Binder mutations and predicted binding to TsaE

The target is the tRNA threonylcarbamoyladenosine biosynthesis protein TsaE from Mycoplasmatota.

Target sequence: MNLKHIAKNYHFCQQIISKTCFDLEIIFNLIISKKIQFIYLVGPYGSGKTDFTKKFARKIGIKDKIISPSFNFMFAYENLVHIDLDNFSSKLDEFQDYFDQNFVVIEWANKLEEFSQNSILINFEIITPNSRKIKFCWN

Starting minibinder sequence: MSPEEQLYEFLGDVLEYLKSKGLYVSSIEKKIVEIDGKRYLVVAIKAKDEDGEYVEIYIIIEELN

Modelled complex:
């Protein structure tokens, strides 16, 4: 689905330039304070999607090693489900029991056909090796 | 809500977060930054902790080229 079309389903959007990991903290705080359950990550390889997930997981208290699930589709942790749609079908219905009260981070979320109303859409664009433009939209 | 109203509300949220982390805001300014030949009009927020360690946050208002 076109990213511009998906973004129209959200009431709020902002953009930041991310240069250090602290810049992500303002997005983490938004997710936690608004109790946003689904975190949709979009961007090319190397844009920071998995790094974002690692740092978010640390923020919410997960001590396990976070690795990209891209070859395994999904990893479930205490309070977090991490999904990568890069190599898989976009249908998630079979896995809804895993979502329950967990945060759900989905990489390559542009492959989804349906988006939760309780979600944040985060697009990563590389500016330089050490900086990103991050657009995030929520309700 | 207009884009300007959304920006103002988000700015307030960022300032509250910085306060909660014990960071003192030293400046908020609208300026143009250039990164890899691309120019952005941003709100730049600079804040410091008690030790003089600081953060600078850029919220994009507009991409200029």
């Amino acid at each position: 689905m076109n990213l511009k079309h998906i973004a129209k389903n959200y009431h709020f959007c902002q953009q930041i330039i991310s240069k250090t990991c602290f810049d992500l903290e303002i997005i983490f705080n938004l997710i936690i304070s608004k109790k946003i359950q689904f975190i949709y990550l979009v961007g090319p390889y190397g844009s920071g999607k998995t790094d974002f997930t690692k740092k978010f997981a640390r923020k919410i208290g997960i001590k396990d090693k976070i690795i990209s699930p891209s070859f395994n589709f999904m990893f479930a942790y205490e309070n977090l489900v991490h999904i990568d749609l890069d190599n898989f079908s976009s249908k998630l219905d079979e896995f809804q029991d895993y979502f329950d009260q967990n945060f759900v981070v989905i990489e390559w979320a542009n492959k989804l056909e349906e988006f939760s109303q309780n979600s944040i859409l985060i697009n990563f664009e590389i500016i330089t090796p050490n900086s990103r433009k991050i657009k995030f939209c929520w309700n | 809500m207009s884009p300007e109203e959304q920006l103002y509300e988000f700015l307030g949220d960022v300032l509250e977060y910085l306060k909660s982390k014990g960071l003192y805001v030293s400046s908020i300014e609208k300026k143009i930054v250039e990164i890899d030949g691309k120019r952005y009009l941003v709100v730049a927020i600079k804040a410091k902790d008690e030790d003089g360690e600081y953060v600078e946050i850029y919220i994009i208002i507009e991409e200029l080229n």

All structures and changes in binding described here are computed predictions, and none has been checked by measurement.

Y17→F + L23→F, applied to the starting binder, is predicted to be beneficial. In the binder's helix, position 17 gives up a hydrogen bond to target E25, stays against target F22, E25 and N29, and now also reaches I26. Loop position 23 meets target F22 with either side chain. More nonpolar contact with the target's helix may outweigh the lost bond, though neither mutation is tested alone. This design becomes the reference, the running best on which new mutations are made and against which they are judged.

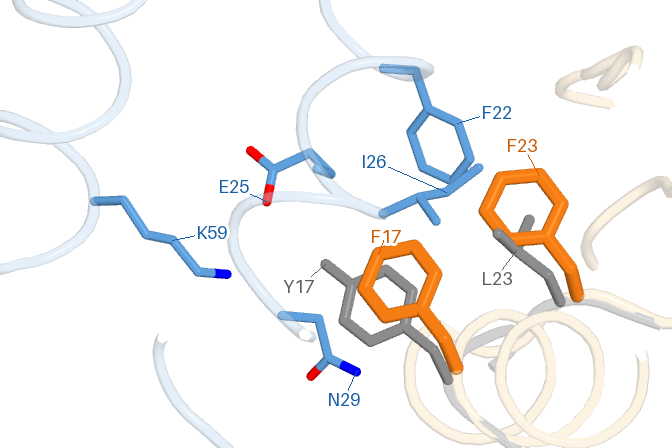
Y17→F and L23→F near target F22, E25, I26 and N29, with old side chains gray, new ones orange and target residues blue. Each close-up shows one of several predicted models, with close polar atoms joined by dashes; the text follows the consensus of the predictions, so the two can differ.

F23→W + I35→F + D36→F + I57→F gives a poorer predicted binder. Binder W23 stays on target F22, while F35 adds target K19, T128 and S131, F36 adds target P129, and F57 adds target F22 and D23. Binder F17, however, leaves target F22. The larger rings touch more of the target without evidently fitting it better, and they are dropped.

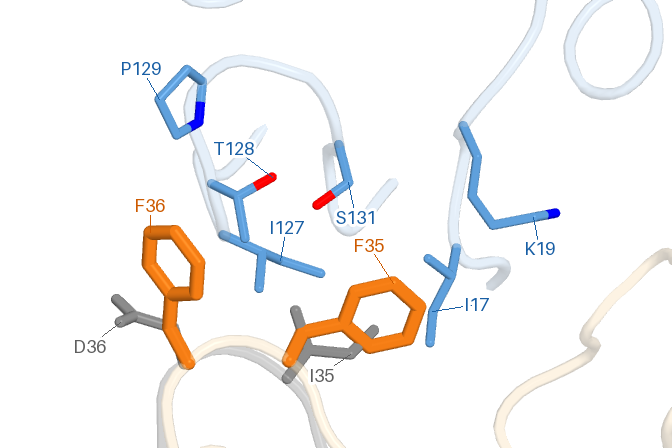
I35→F and D36→F beside target I17, K19, I127, T128, P129 and S131.

V55→Y + I59→F is predicted to be neutral. Binder Y55 meets target F22 as the valine does, and F59 turns a glancing contact with target I16 into a firmer one. Elsewhere, binder F10 gains target W138 while binder Y40 loses target I127, among other shifts that may cancel out. The reference stays.

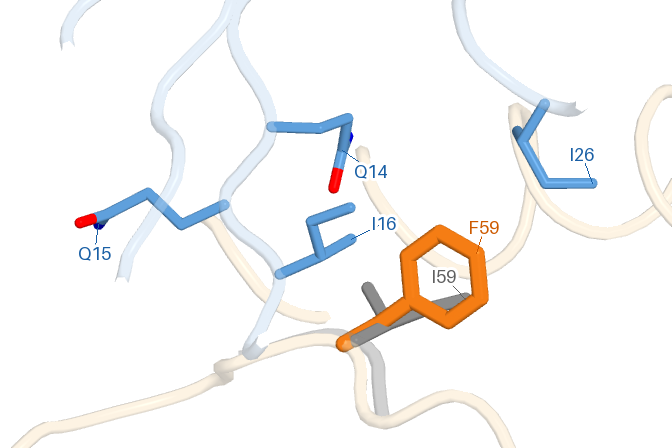
I59→F with target Q14, Q15, I16 and I26.

With F10→L + D36→A + E56→D + Y58→M, predicted affinity is much lower. No reliable complex emerges, so the new contacts are unknown. In the reference, binder F10 sits among target Q14, I26 and F136, and binder Y58 lies against target I17 and K19. Removing both rings is a plausible cause, but the other mutations may contribute. None is kept.

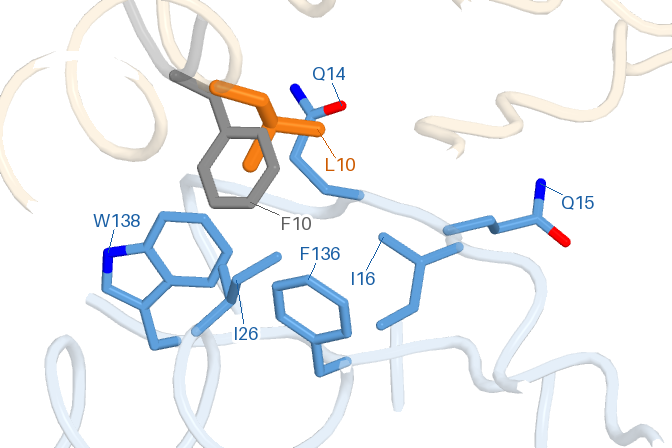
F10→L laid onto the reference pose, near target Q14, I26, F136 and W138.

L7→F + I35→L + Y54→P + I59→L is expected to help. The contacts do not explain why. Binder L35 keeps target I17 and I127, binder F7 and L59 only graze the target's strand, and position 54 has no lasting contact before or after. An effect on the binder's own shape is possible. All four mutations enter the reference.

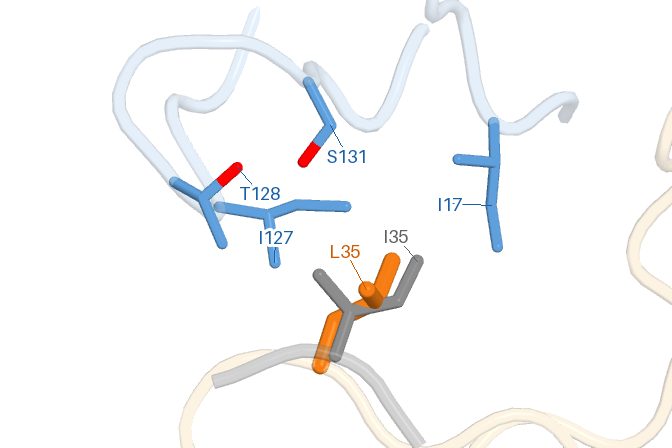
I35→L beside target I17, I127, T128 and S131.

Q6→E + L35→K is predicted to be strongly deleterious. Binder Q6, early in the helix, hydrogen-bonds to the backbone of target H11 and has a backbone hydrogen bond with target Q14. Glutamate loses these and only rests against target F12. Binder K35 still meets target I17 and I127, but brings a charge to a nonpolar patch. Either change could be costly, and both are discarded.

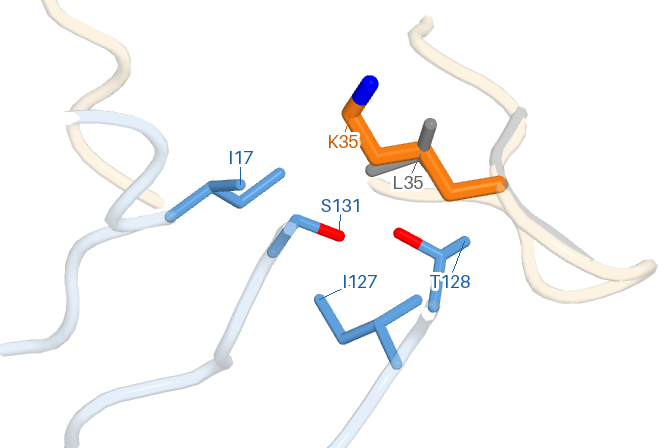
L35→K beside target I17, I127, T128 and S131.

Q6→M + I60→D makes a far poorer predicted binder. Binder M6 keeps target F12 but loses the hydrogen bonds. In the binder's third strand, D60 still pairs with the backbone of target Q15, yet lacks the isoleucine's packing against target Q15, I16, I17 and K133. The salt bridge from binder E63 to target K133 also disappears. The reference is unchanged.

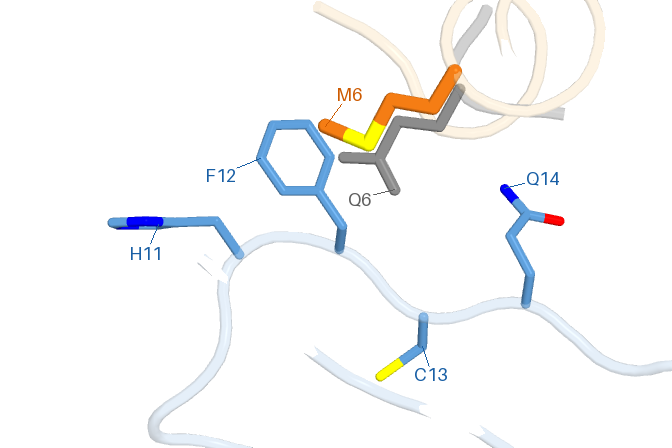
Q6→M with target H11, F12, C13 and Q14.

Y58→W + E63→Y is expected to hurt considerably. Binder W58 preserves the backbone pairing with target I17 and the packing against target I17 and K19. Binder Y63, being uncharged, cannot keep the salt bridge to target K133, and binder Q6 loses its backbone bond with target Q14. These losses may explain the result, although a poor fit of tryptophan cannot be excluded. Neither mutation is retained.

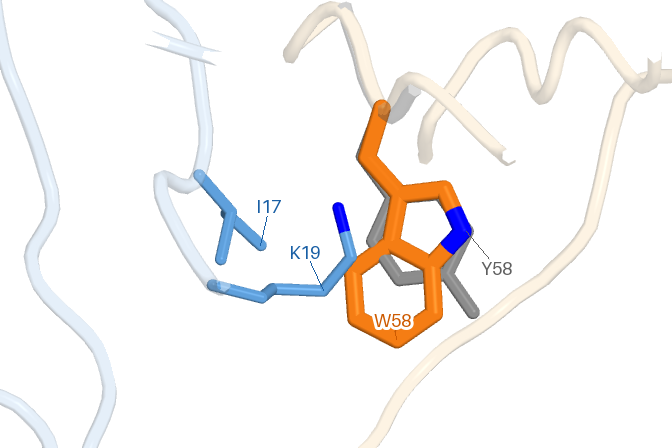
Y58→W against target I17 and K19.

For K21→E + V33→A + L35→A + L59→Q, predicted affinity is far lower. The binder cannot be placed with confidence, so only the old contacts offer a clue. In the reference, binder L35 covers target I17 and I127, with binder V33 brushing target I17, and alanines would probably leave that patch exposed. The share of the other mutations is unknown, and the reference stands.

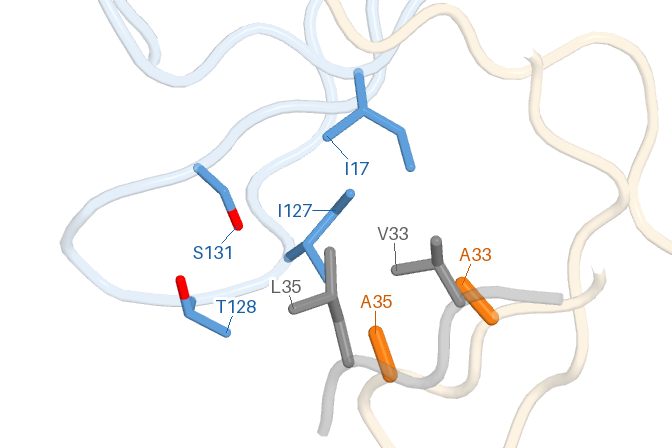
L35→A and V33→A laid onto the reference pose, near target I17 and I127.

F10→P + L59→Y is predicted to be deleterious. The binder adopts a different pose, in which its P10 has none of the phenylalanine's contacts with target Q14, I26 and F136, and its Y59 lies against target I17 and K19. Proline both removes the aromatic ring and tends to disrupt a helix, which may account for the move. The design is set aside.

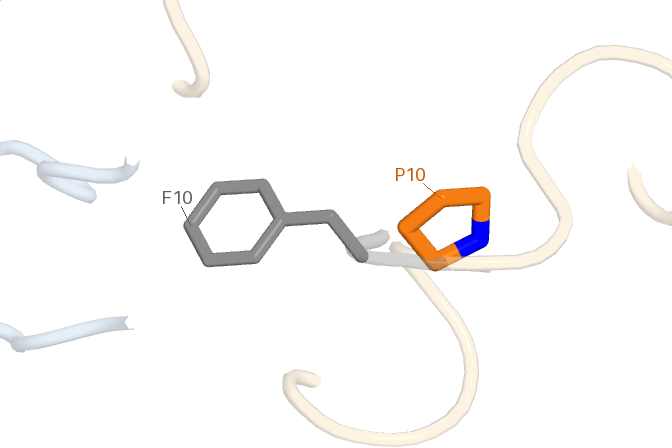
F10→P with the old binder laid onto the new pose, where no target residue is close enough to be drawn.

F10→I + E56→Q yields a much poorer predicted binder. No dependable pose is found. Binder E56 only skims target D23 in the reference, so suspicion falls mainly on position 10, where a branched aliphatic side chain may not fill the space the ring occupies. That reading fits the leucine and proline designs too, though each carries other mutations. The reference is kept.

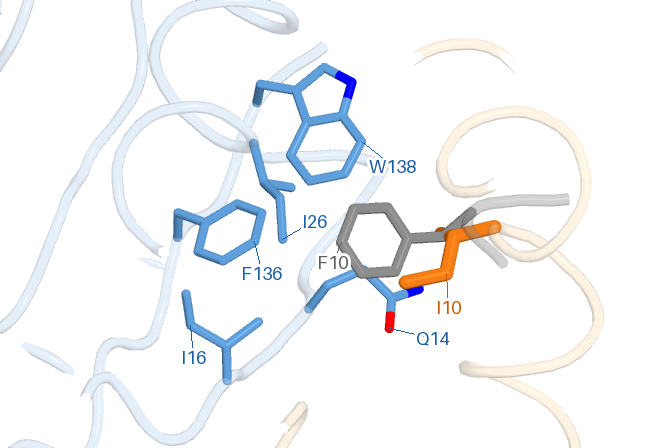
F10→I laid onto the reference pose, near target Q14, I16, I26, F136 and W138.

F7→L + F17→Y + L35→I + L59→I is expected to hurt badly. Binder position 17 moves from target E25 and N29 to E125 and I127, and position 35 moves from target I17 and I127 to I26, implying a rearranged complex. The salt bridge between binder K38 and target E125 is lost. Each mutation restores a starting residue, so their effect seems to depend on the surrounding sequence. None is adopted.

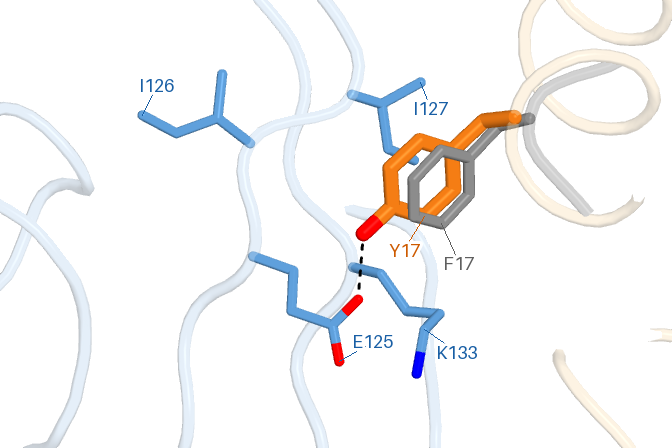
F17→Y with the old binder laid onto the new pose, near target E125, I126, I127 and K133.

Q6→D + I57→D sharply lowers predicted affinity. The short binder D6 loses the glutamine's hydrogen bonds and scarcely reaches target F12 and Q14. Binder I57 lies against target F22 and I26, whereas aspartate gives up that packing and sets a negative charge near target D23. Repulsion probably compounds the lost contacts, and the reference holds.

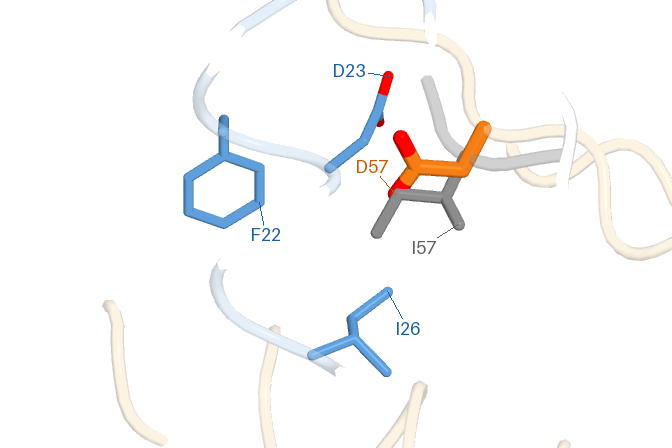
I57→D with target F22, D23 and I26.

Q6→L + F17→V is predicted to be highly deleterious. Binder L6 touches target F12 but has no side-chain group for hydrogen bonding, and the smaller V17 retains target N29 while losing E25. A new salt bridge from binder K21 to target E25 apparently does not compensate. Both mutations are dropped.

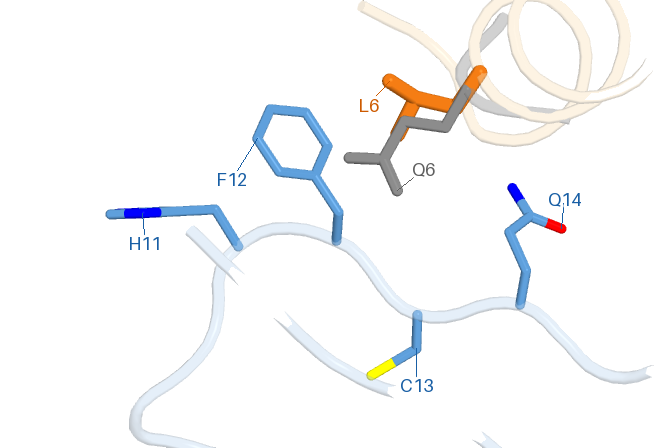
Q6→L with target H11, F12, C13 and Q14.

The design with Q6→M + Y58→Q is a far poorer predicted binder. Methionine again keeps only the contact with target F12. Binder Q58 maintains the backbone pairing with target I17 but no longer covers I17 and K19 as the ring does. Added contacts elsewhere, such as binder V33 with target I17, seem insufficient to make up for this, and the reference remains.

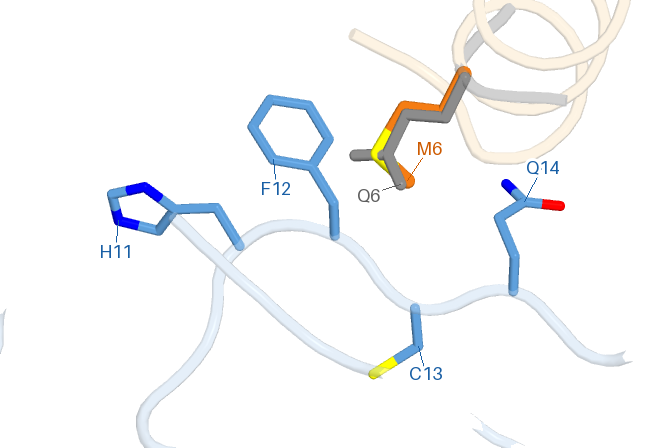
Q6→M beside target H11, F12, C13 and Q14.

L18→M + K21→Q + F23→A + D36→N leaves predicted affinity about the same. Binder M18 stays on target F22, while A23 loses it. Binder Q21 removes a positive charge near target K59, and binder N36, in a loop, gains a hydrogen bond to the backbone of target I127. The gains may offset the lost ring. The design is not carried forward.

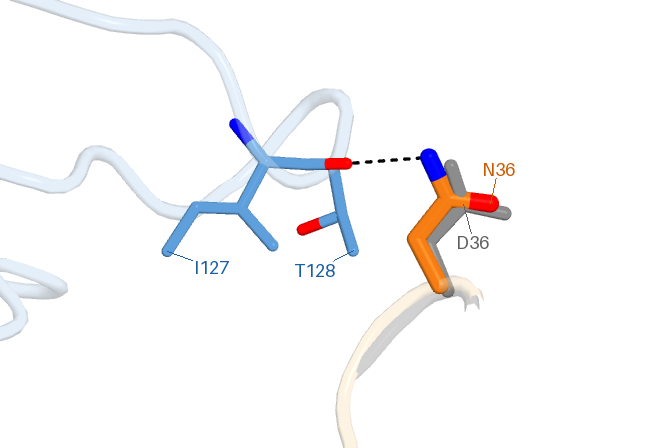
D36→N beside target I127 and T128.

E9→D + I60→T is expected to hurt substantially. Position 9, in the binder's helix, has no lasting target contact with either acid. Binder T60 keeps its backbone pairing and packing with target Q15, but loses the isoleucine's contacts with target I16, I17 and K133. As with aspartate there, a smaller, more polar side chain probably covers this largely nonpolar surface poorly. Neither mutation enters the reference.

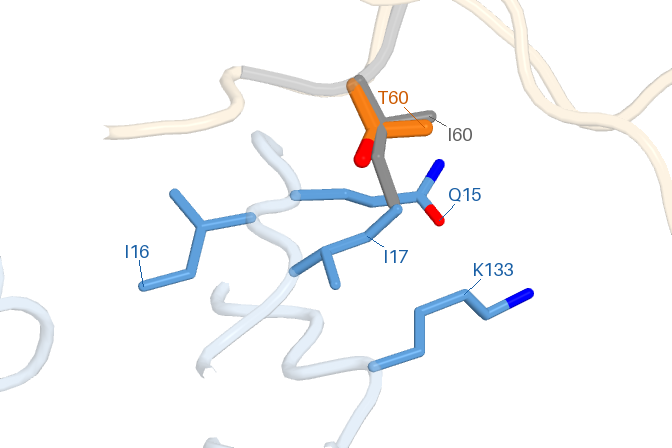
I60→T with target Q15, I16, I17 and K133.

Predicted affinity is much lower with Q6→N + Y40→N. Binder N6 rests against target F12 but loses the hydrogen bonds to target H11 and Q14. Asparagine has the same amide as glutamine on a shorter side chain, which suggests that reach matters here. In the binder's second strand, N40 gives up the tyrosine's packing against target I17 and I127 and only brushes target K133. Either loss could be responsible, and both mutations are discarded.

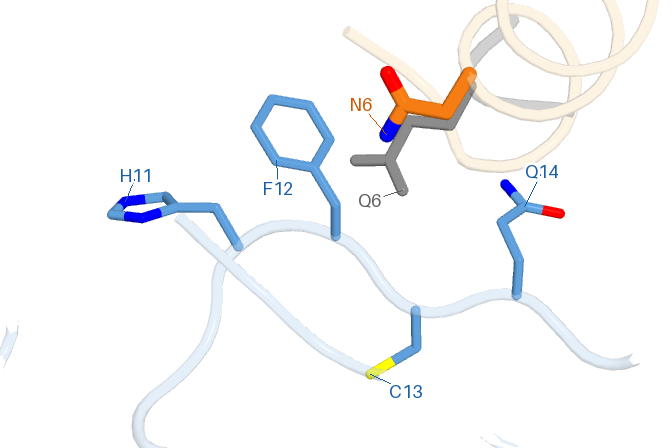
Q6→N beside target H11, F12, C13 and Q14.

K21→Q + I28→V is predicted to be beneficial. Binder K21, at the end of the helix, sits close to the like-charged target K59, whereas glutamine is neutral and makes no stable contact. Binder position 28 has no consistent target contact with either side chain. Relief of repulsion is the likelier explanation, perhaps masked by other mutations in the earlier design containing K21→Q, but the valine could contribute through the binder's fold. Both mutations are kept.

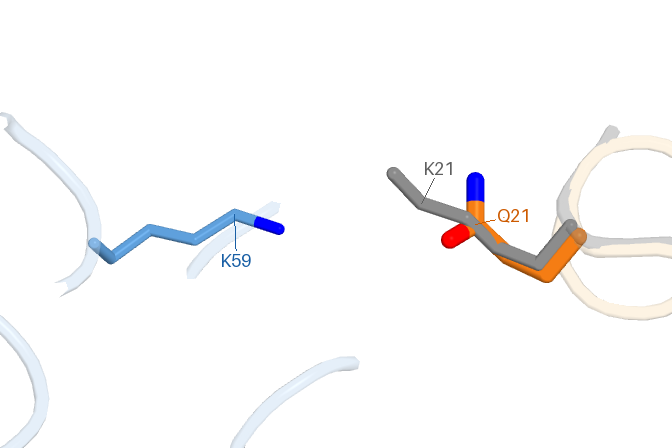
K21→Q with target K59.

That design is the best overall and a far better predicted binder than the start. It carries L7→F + Y17→F + K21→Q + L23→F + I28→V + I35→L + Y54→P + I59→L.

Final sequence: MSPEEQFYEFLGDVLEFLKSQGFYVSSVEKKIVELDGKRYLVVAIKAKDEDGEPVEIYLIIEELN

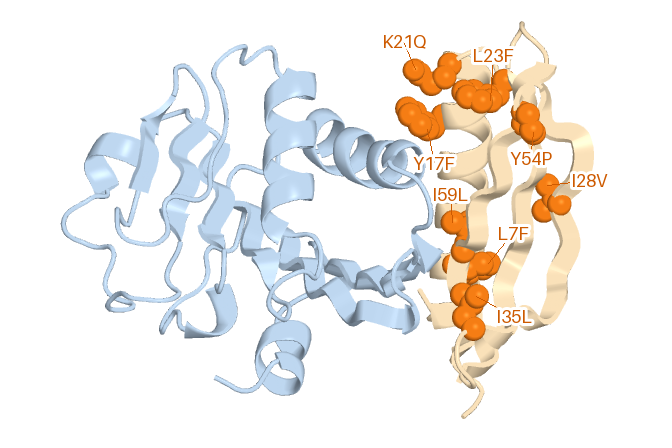
The final complex, with the target pale blue, the binder pale orange and side chains that differ from the start as orange spheres.

The predictions favor a binder that pairs a strand with the target's strand at Q15 and I17 and covers the neighboring nonpolar surface. Because every design combines mutations, the preferences at single positions are inferences. Along the paired strand, the favored binder residues are aromatic Y58, hydrophobic I60 and acidic E63, the last opposite target K133. Backbone pairing alone appears insufficient, since it survives in several much poorer predicted binders.

In the binder's helix, the predictions favor glutamine at 6, for its reach and hydrogen bonding to the target backbone, and phenylalanine at 10, against target Q14, I26 and F136. Every design replacing either has lower predicted affinity. Nonpolar binder V14, L18, F23, V55 and I57 cover target F22 and I26, with binder F17 alongside on target E25 and N29. Binder L35 and Y40 cover target I17 and I127, binder K38 pairs with target E125, and neutral glutamine appears preferable to lysine at binder position 21. The predictions argue against charges at binder positions 35, 57 and 60, smaller side chains at 10, 40, 58 and 60, proline within the helix, and large rings added merely to touch more of the target.